Nanobody replacements against a Sphingomonadales PIN domain protein

The binder, a nanobody, covers a mostly helical surface of a PIN domain-containing protein from Sphingomonadales, where nonpolar side chains lie among charged ones and short loops.

Target sequence: MKLLLDTHVVLWWLRDDPRLGPRSRAMIAGGNNEILVSIATPWEVAIKYRIGKLDESSMAVLDAIGSAGMSVIDIRRPHLEALEKLPKGHGDPFDHFILAQAGAEAATLMTGDRQMAAYGIPCIGIS

Starting binder: QVQLQESGGGLVQAGGSLRLSCAASGNLRSLAKLGWYRQAPGKEREFVAAIDLLRITDYADSVKGRFTISRDNAKNTVYLQMNSLKPEDTAVYYCASGRGTYWGQGTQVTVSS

Modelled complex:
Amino acid sequence: MKLLLDTHVVLWWLRDDPRLGPRSRAMIAGGNNEILVSIATPWEVAIKYRIGKLDESSMAVLDAIGSAGMSVIDIRRPHLEALEKLPKGHGDPFDHFILAQAGAEAATLMTGDRQMAAYGIPCIGIS
Amino acid sequence: QVQLQESGGGLVQAGGSLRLSCAASGNLRSLAKLGWYRQAPGKEREFVAAIDLLRITDYADSVKGRFTISRDNAKNTVYLQMNSLKPEDTAVYYCASGRGTYWGQGTQVTVSS
């Protein structure tokens, strides 16, 4: 299956954070699963790093993603088209873009955010 | 499937130094956090140090200031630099995943007085 990880899930996985549960870690480790990370994730990290909200640089996150054999997906026209068709709702632009990419890529979104699960895109939690 | 292979153990005099290596292979998505544990004869296995993919480290109090953990993500290798060694550091040192799912076979470190 294709799994797209949201930004928090990526950071929790990189840190071995217990907020990411054992079922989710097993799915990320599963040899039959394709693990995707949006370019929006290192973008959001770079913004937060610059303003002092994260200690981790976007380059460190990208290096770690690559070392783990995960794929970073770029912005493409179908992703923007899907983003424009999303229902209005709460959330930040990075979360909305990642959600749109999940839909356009026929990927399941792994997220702890229940508001993202309300958009009708297949989602799995962080247990 | 994950394999962890330790190397670098040996005999050293008190006050000396050793550098242990742990080469990881297989499913790298199972290996976000790697660490070192040790077991002396007749004692329970104890935590020594750990490092994640972002290179954030954690140390047991007994080794802080003497041991340094590091990792080379390109080589999937974790290192333990052990300085100012004491006889009580004598143990088999094991590389392990952060959740204890995968263990190496261990490398002997012996510190003579």

Residues are numbered sequentially along each chain, without an antibody numbering scheme. However reasonable they look, all structures and binding effects here are computed rather than measured. Each candidate changes the binder and is compared with the baseline, the best design so far.

1. Is the binder worse after R29->D and K33->S in CDR1? R29 hydrogen-bonds to the target backbone at W13, I28, G30 and N33 and lies against I28, I35, A68 and M70; K33 touches target D16. Prediction: Yes, it binds far worse. No reliable pose emerges. Aspartate can neither reach as far as arginine nor donate its hydrogen bonds, a likely cause, though K33->S may contribute.

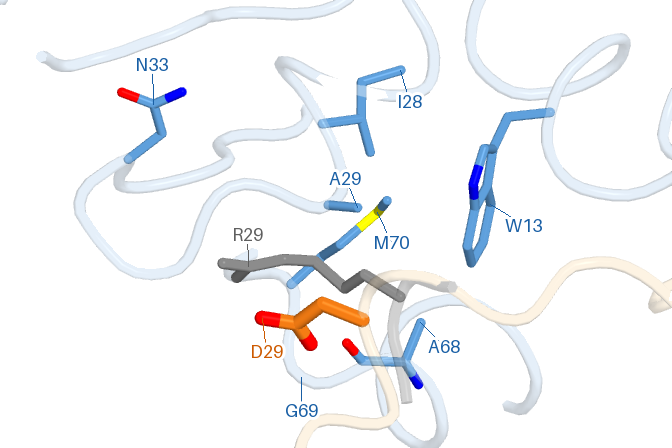
R29->D laid onto the baseline pose near target W13, I28 and N33, with the old side chain gray, the new one orange and target residues blue. Each close-up shows one of several predicted models, with close polar atoms joined by dashes; the text counts only contacts that most of the models share.

2. Do R29->N and S30->G improve binding? R29 makes those backbone bonds, while neighbouring S30 only grazes target A29. Prediction: No, they make binding worse. N29 touches only target A29, G30 brushes target W13 and A29, and binder L53 loses target W13. Asparagine can donate hydrogen bonds but is probably too short here.

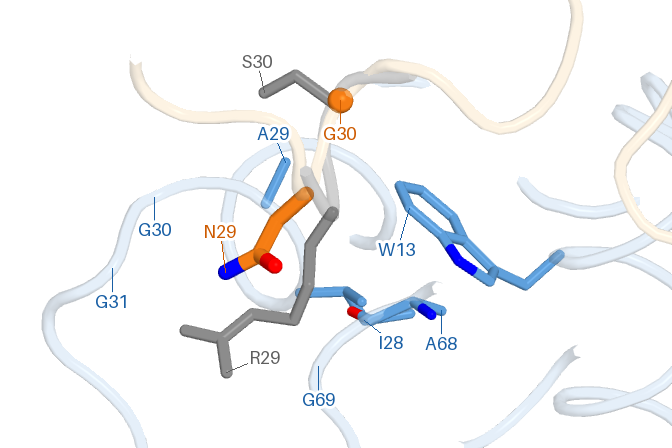
R29->N and S30->G near target W13, I28 and A29.

3. Would you expect N27->L and R99->Y to destabilise the complex? N27 in CDR1 hydrogen-bonds to the backbone of target A29; R99 in CDR3 forms a salt bridge with target D16 and rests against R25. Prediction: Yes, it is likely greatly destabilised. The binder's placement becomes uncertain. Leucine has no polar side-chain group and tyrosine no charge, so either replacement could be responsible.

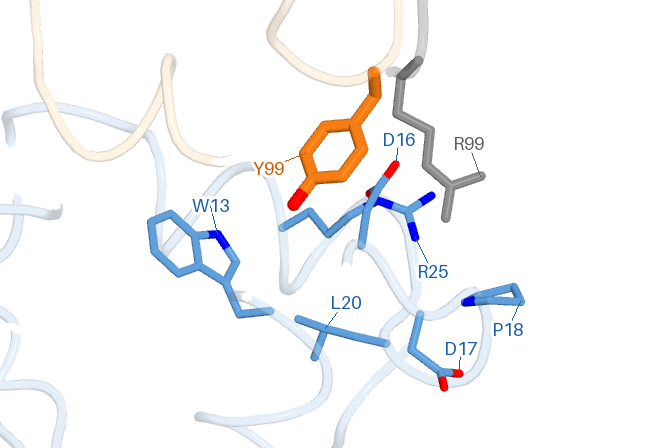
R99->Y near target D16 and R25.

4. Does the binder fare worse with K33->R and D52->P? K33 touches target D16, and D52 in CDR2 forms a salt bridge with target R15. Prediction: Yes, it binds worse. R33 gains a salt bridge to target D16, while P52 touches R15 and D16 without pairing charges. Binder R99 loses target R25, and CDR1 gains some contacts. These mixed changes do not explain the result; proline may strain CDR2.

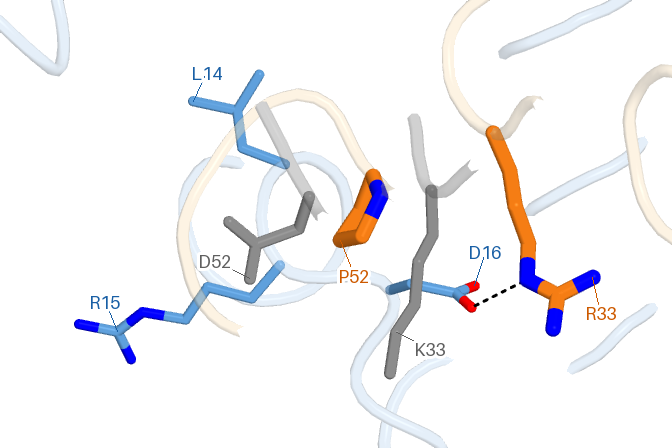
D52->P and K33->R near target R15 and D16.

5. Do L54->K and I56->S in CDR2 improve binding? L54 nestles against target L14, R15, E56, A60 and V61, and I56 touches target R15. Prediction: No, they make binding much worse. No dependable binding mode is found. Lysine may bring charge into a largely nonpolar patch, but serine's share is unknown.

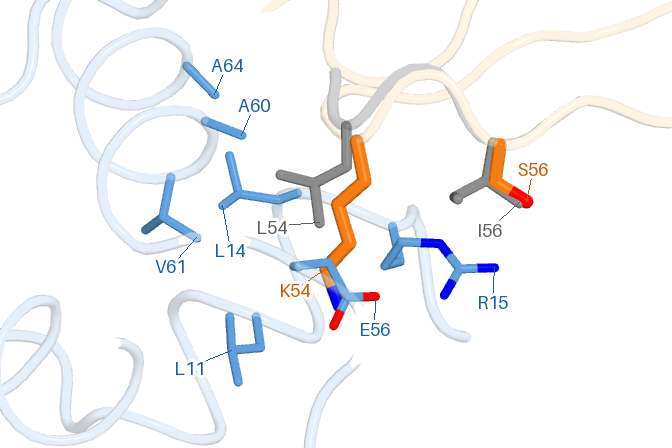
L54->K and I56->S laid onto the baseline pose near target L14, R15 and V61.

6. Would you expect G98->R and R99->E in CDR3 to destabilise the complex? G98 barely reaches target D16, with which R99 pairs. Prediction: Yes, it is likely destabilised. R98 takes over the salt bridge, also close to positive target R25, while E99 makes no lasting contact. Moving the arginine seems an imperfect substitute, perhaps because it also costs a flexible glycine and adds an acid near target D16.

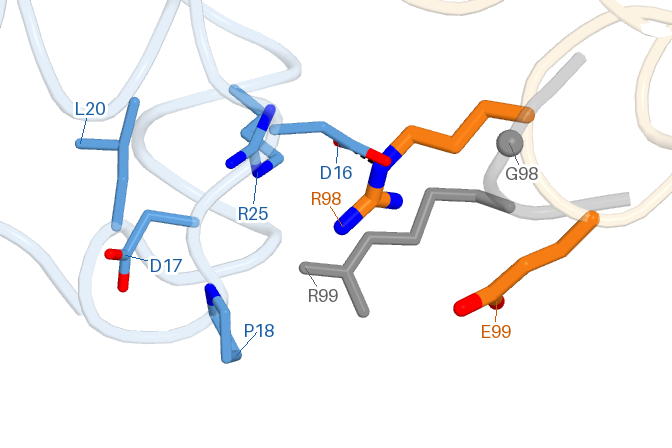
G98->R and R99->E near target D16 and R25.

7. Is the binder worse after R29->S and K33->E? R29 bonds to the target backbone, and K33 sits against target D16. Prediction: Yes, it binds far worse. The model cannot place it with confidence. Serine probably falls short of arginine's partners, and glutamate may repel target D16.

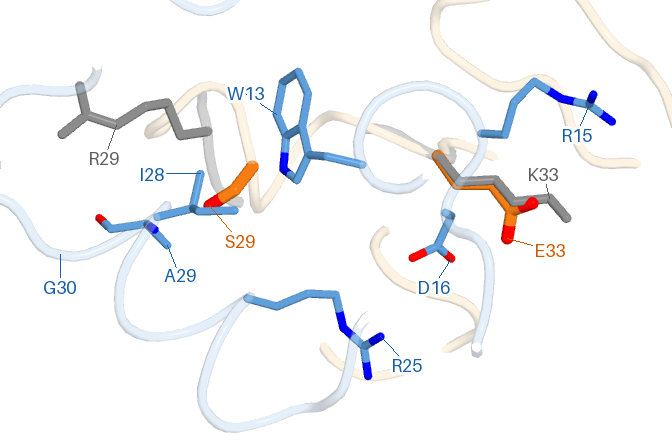
R29->S and K33->E laid onto the baseline pose near target D16, I28 and G30.

8. Do R29->F and I56->R improve binding? R29 combines hydrogen bonds with nonpolar contacts, and I56 leans on target R15. Prediction: No, they make binding much worse. The pose is unresolved. Phenylalanine offers bulk but no side-chain hydrogen bonds, suggesting that size alone is insufficient at 29, although the replacements are not separated.

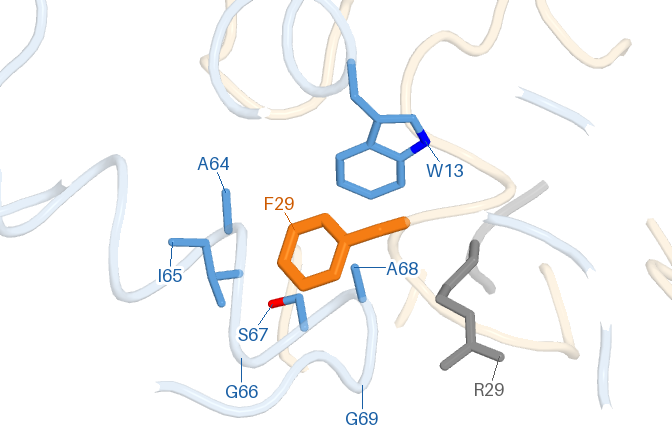
R29->F laid onto the baseline pose near target W13, A68 and G69.

9. Would you expect L53->T and R99->L to destabilise the complex? L53 in CDR2 covers target W13 and L14 and shares a backbone hydrogen bond with L14; R99 pairs with target D16. Prediction: Yes, it is likely greatly destabilised. No trustworthy arrangement appears. Threonine offers less nonpolar surface and leucine cannot form the salt bridge; both may matter.

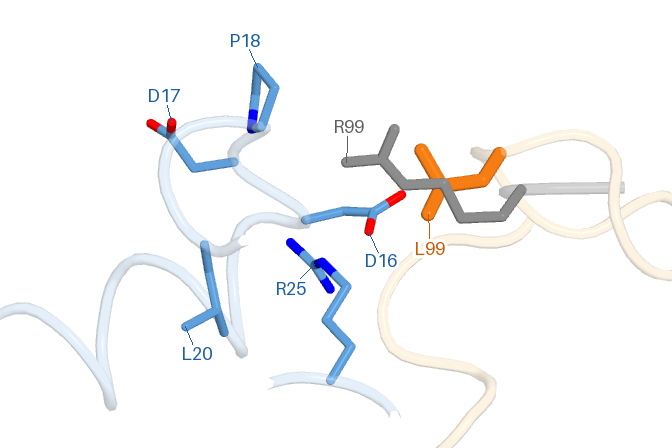
R99->L near target D16 and R25.

10. Is the binder worse after D52->A and I56->R? Both old residues touch target R15, D52 through a salt bridge. Prediction: No, it binds better. A52 still touches target R15, and R56 forms a salt bridge with target E56 despite lying near positive R15. Binder R29 adds contacts, including a hydrogen bond to the backbone of target G69. The new charge pair may outweigh the lost one, and its success here points to R29->F as the trouble in candidate 8. Both replacements enter the baseline.

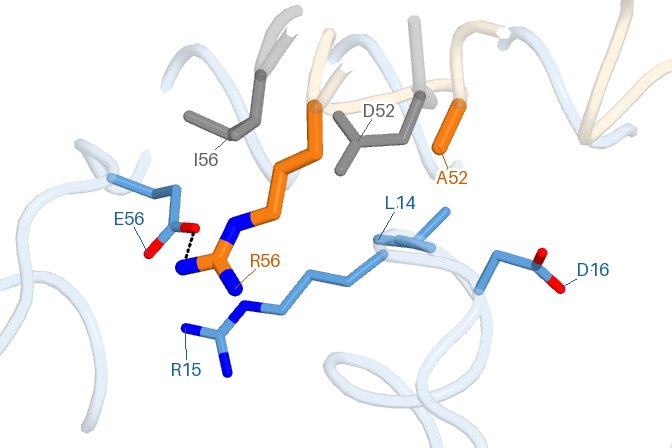
D52->A and I56->R near target R15 and E56.

11. Do R29->I and A52->M improve binding? R29 now bonds to the target backbone at I28, G30, N33 and G69, and A52 touches target R15. Prediction: No, they make binding much worse. There is no convincing pose. Isoleucine preserves nonpolar character but cannot make those bonds, and methionine may crowd target R15.

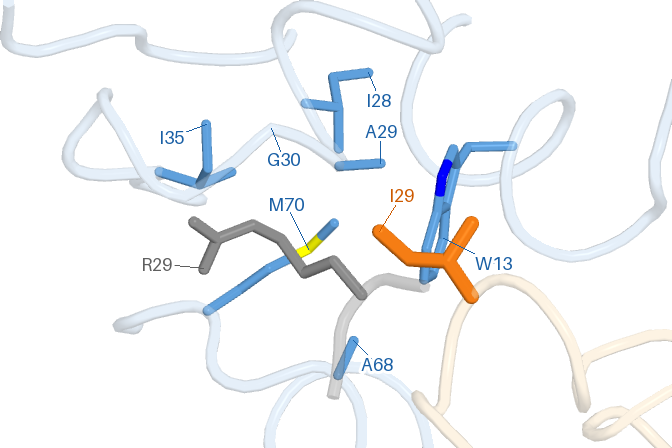
R29->I near target I28, I35 and M70.

12. Would you expect N27->W and A32->W in CDR1 to destabilise the complex? N27 bonds to the backbone of target A29, and A32 touches target W13. Prediction: Yes, it is likely destabilised. W27 keeps the bond and adds target G30 and G31, while W32 reaches target W13, D16 and R25. The added contacts do not explain the loss, though the bulk may shift the binder, whose D58 now approaches the like charge of target D16.

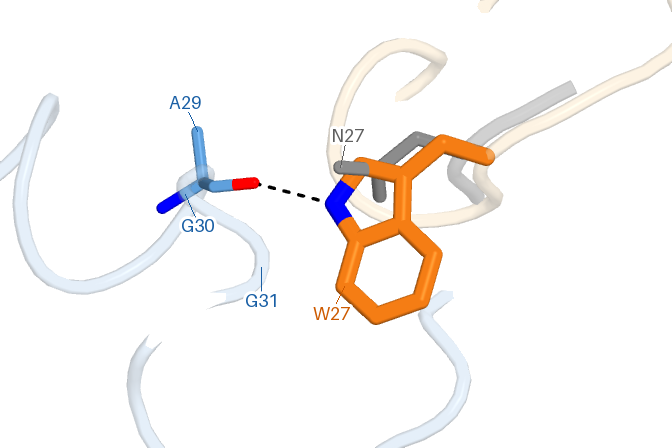
N27->W near target A29, G30 and G31.

13. Does the binder fare worse with L54->M and R56->L? L54 shares a backbone hydrogen bond with target L14 and touches the patch around V61 and A64; R56 pairs with target E56. Prediction: Yes, it binds worse. M54 keeps most contacts but loses that bond and target A64, and L56 touches only target R15. The missing salt bridge and backbone bond are both plausible causes.

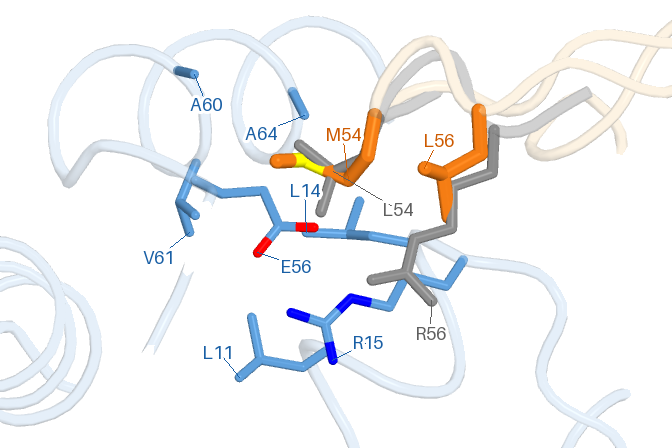
L54->M and R56->L near target L14, R15 and E56.

14. Do L28->P and A32->V in CDR1 improve binding? L28 lies along target S67, A68 and G69, and A32 meets target W13. Prediction: Yes, binding improves. P28 retains target A68 and G69, and V32 touches both target W13 and L14, although binder R29 loses target W13 and I28. Proline may steady the loop, while valine may fill space without tryptophan's bulk. Both are carried forward.

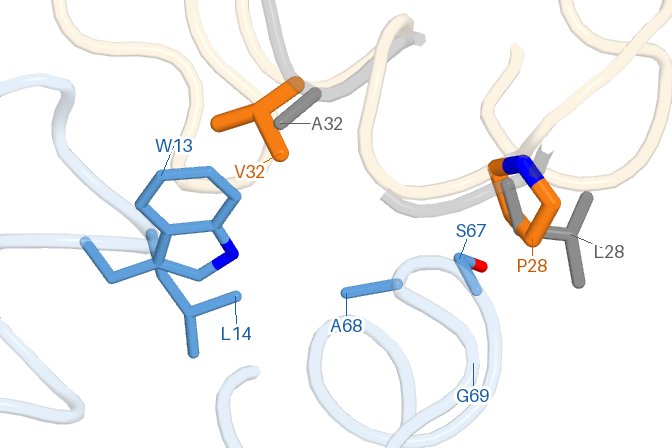
L28->P and A32->V near target W13, L14 and A68.

15. Would you expect L53->I and L54->G to destabilise the complex? Both leucines make backbone hydrogen bonds to target L14; L53 also touches target A68, and L54 the patch around V61. Prediction: No, it is likely stabilised. I53 trades its bond for contact with target W13, L14 and A64, and G54 keeps only its backbone bond. Binder R29 gains bonds to the backbone of target I28 and A68, while binder K33 loses a salt bridge to target D16. Glycine may let the loop settle so that isoleucine fits better. Both join the baseline.

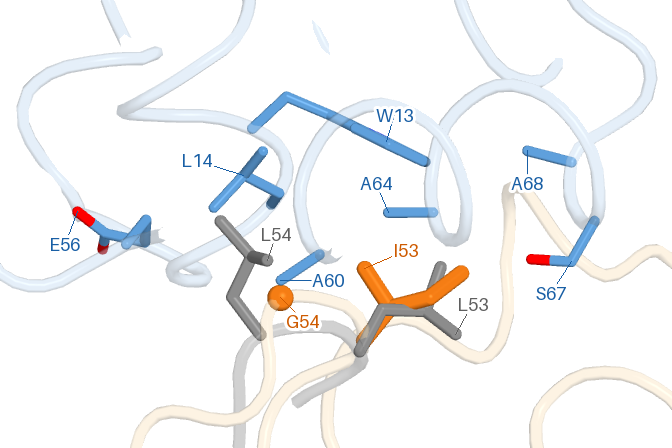
L53->I and L54->G near target W13, L14 and A64.

16. Is the binder worse after P28->I and R29->K? P28 rests on target A68, and R29 bonds to the target backbone at I28, N33, A68 and G69. Prediction: Yes, it binds far worse. I28 makes no stable contact, K29 merely skims target A29, A68 and G69, and binder N27 loses its hydrogen bond. Positive charge alone seems unable to replace arginine's branched hydrogen-bonding tip, though losing proline may also count.

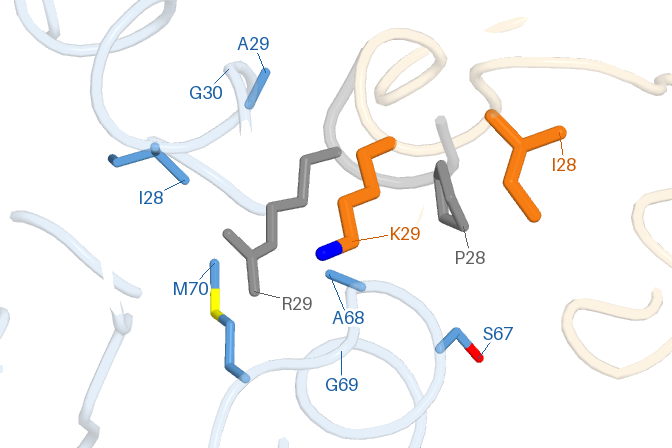
P28->I and R29->K near target I28, A29 and A68.

The best design is candidate 15, carrying L28->P, A32->V, D52->A, L53->I, L54->G and I56->R. It has a confidently modelled interface and is predicted to bind far better than the start.

Final binder: QVQLQESGGGLVQAGGSLRLSCAASGNPRSLVKLGWYRQAPGKEREFVAAIAIGRRTDYADSVKGRFTISRDNAKNTVYLQMNSLKPEDTAVYYCASGRGTYWGQGTQVTVSS

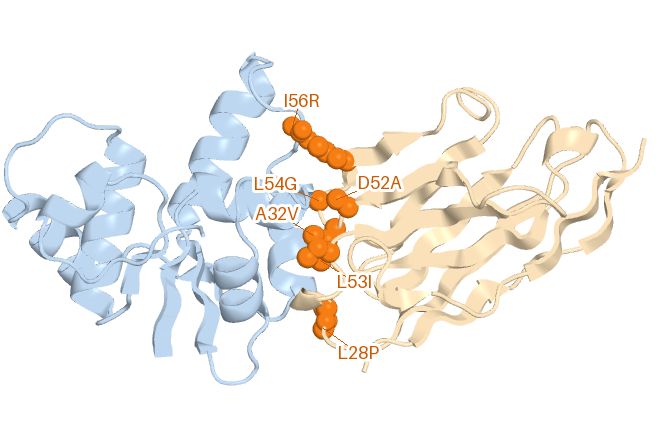
The final complex, with the target pale blue, the binder pale orange and side chains that differ from the start as orange spheres.

Because replacements come in pairs, preferences at single positions remain inferences. The predictions most consistently favor arginine at binder position 29, bonding to the target backbone at I28, N33, A68 and G69, with N27 and P28 alongside. They favor medium-sized nonpolar side chains, V32 and I53, against target W13 and L14, and small residues at 52 and 54, where G54 supplies a backbone bond.

Around this core, they favor positive binder residues facing the target's acids: R99 and K33 by D16, R56 by D55 and E56, and the unchanged R55 by D63. They disfavor every tested substitute at 29 or 99, lysine at 54, and paired tryptophans at 27 and 32, whose extra contact brings no predicted gain.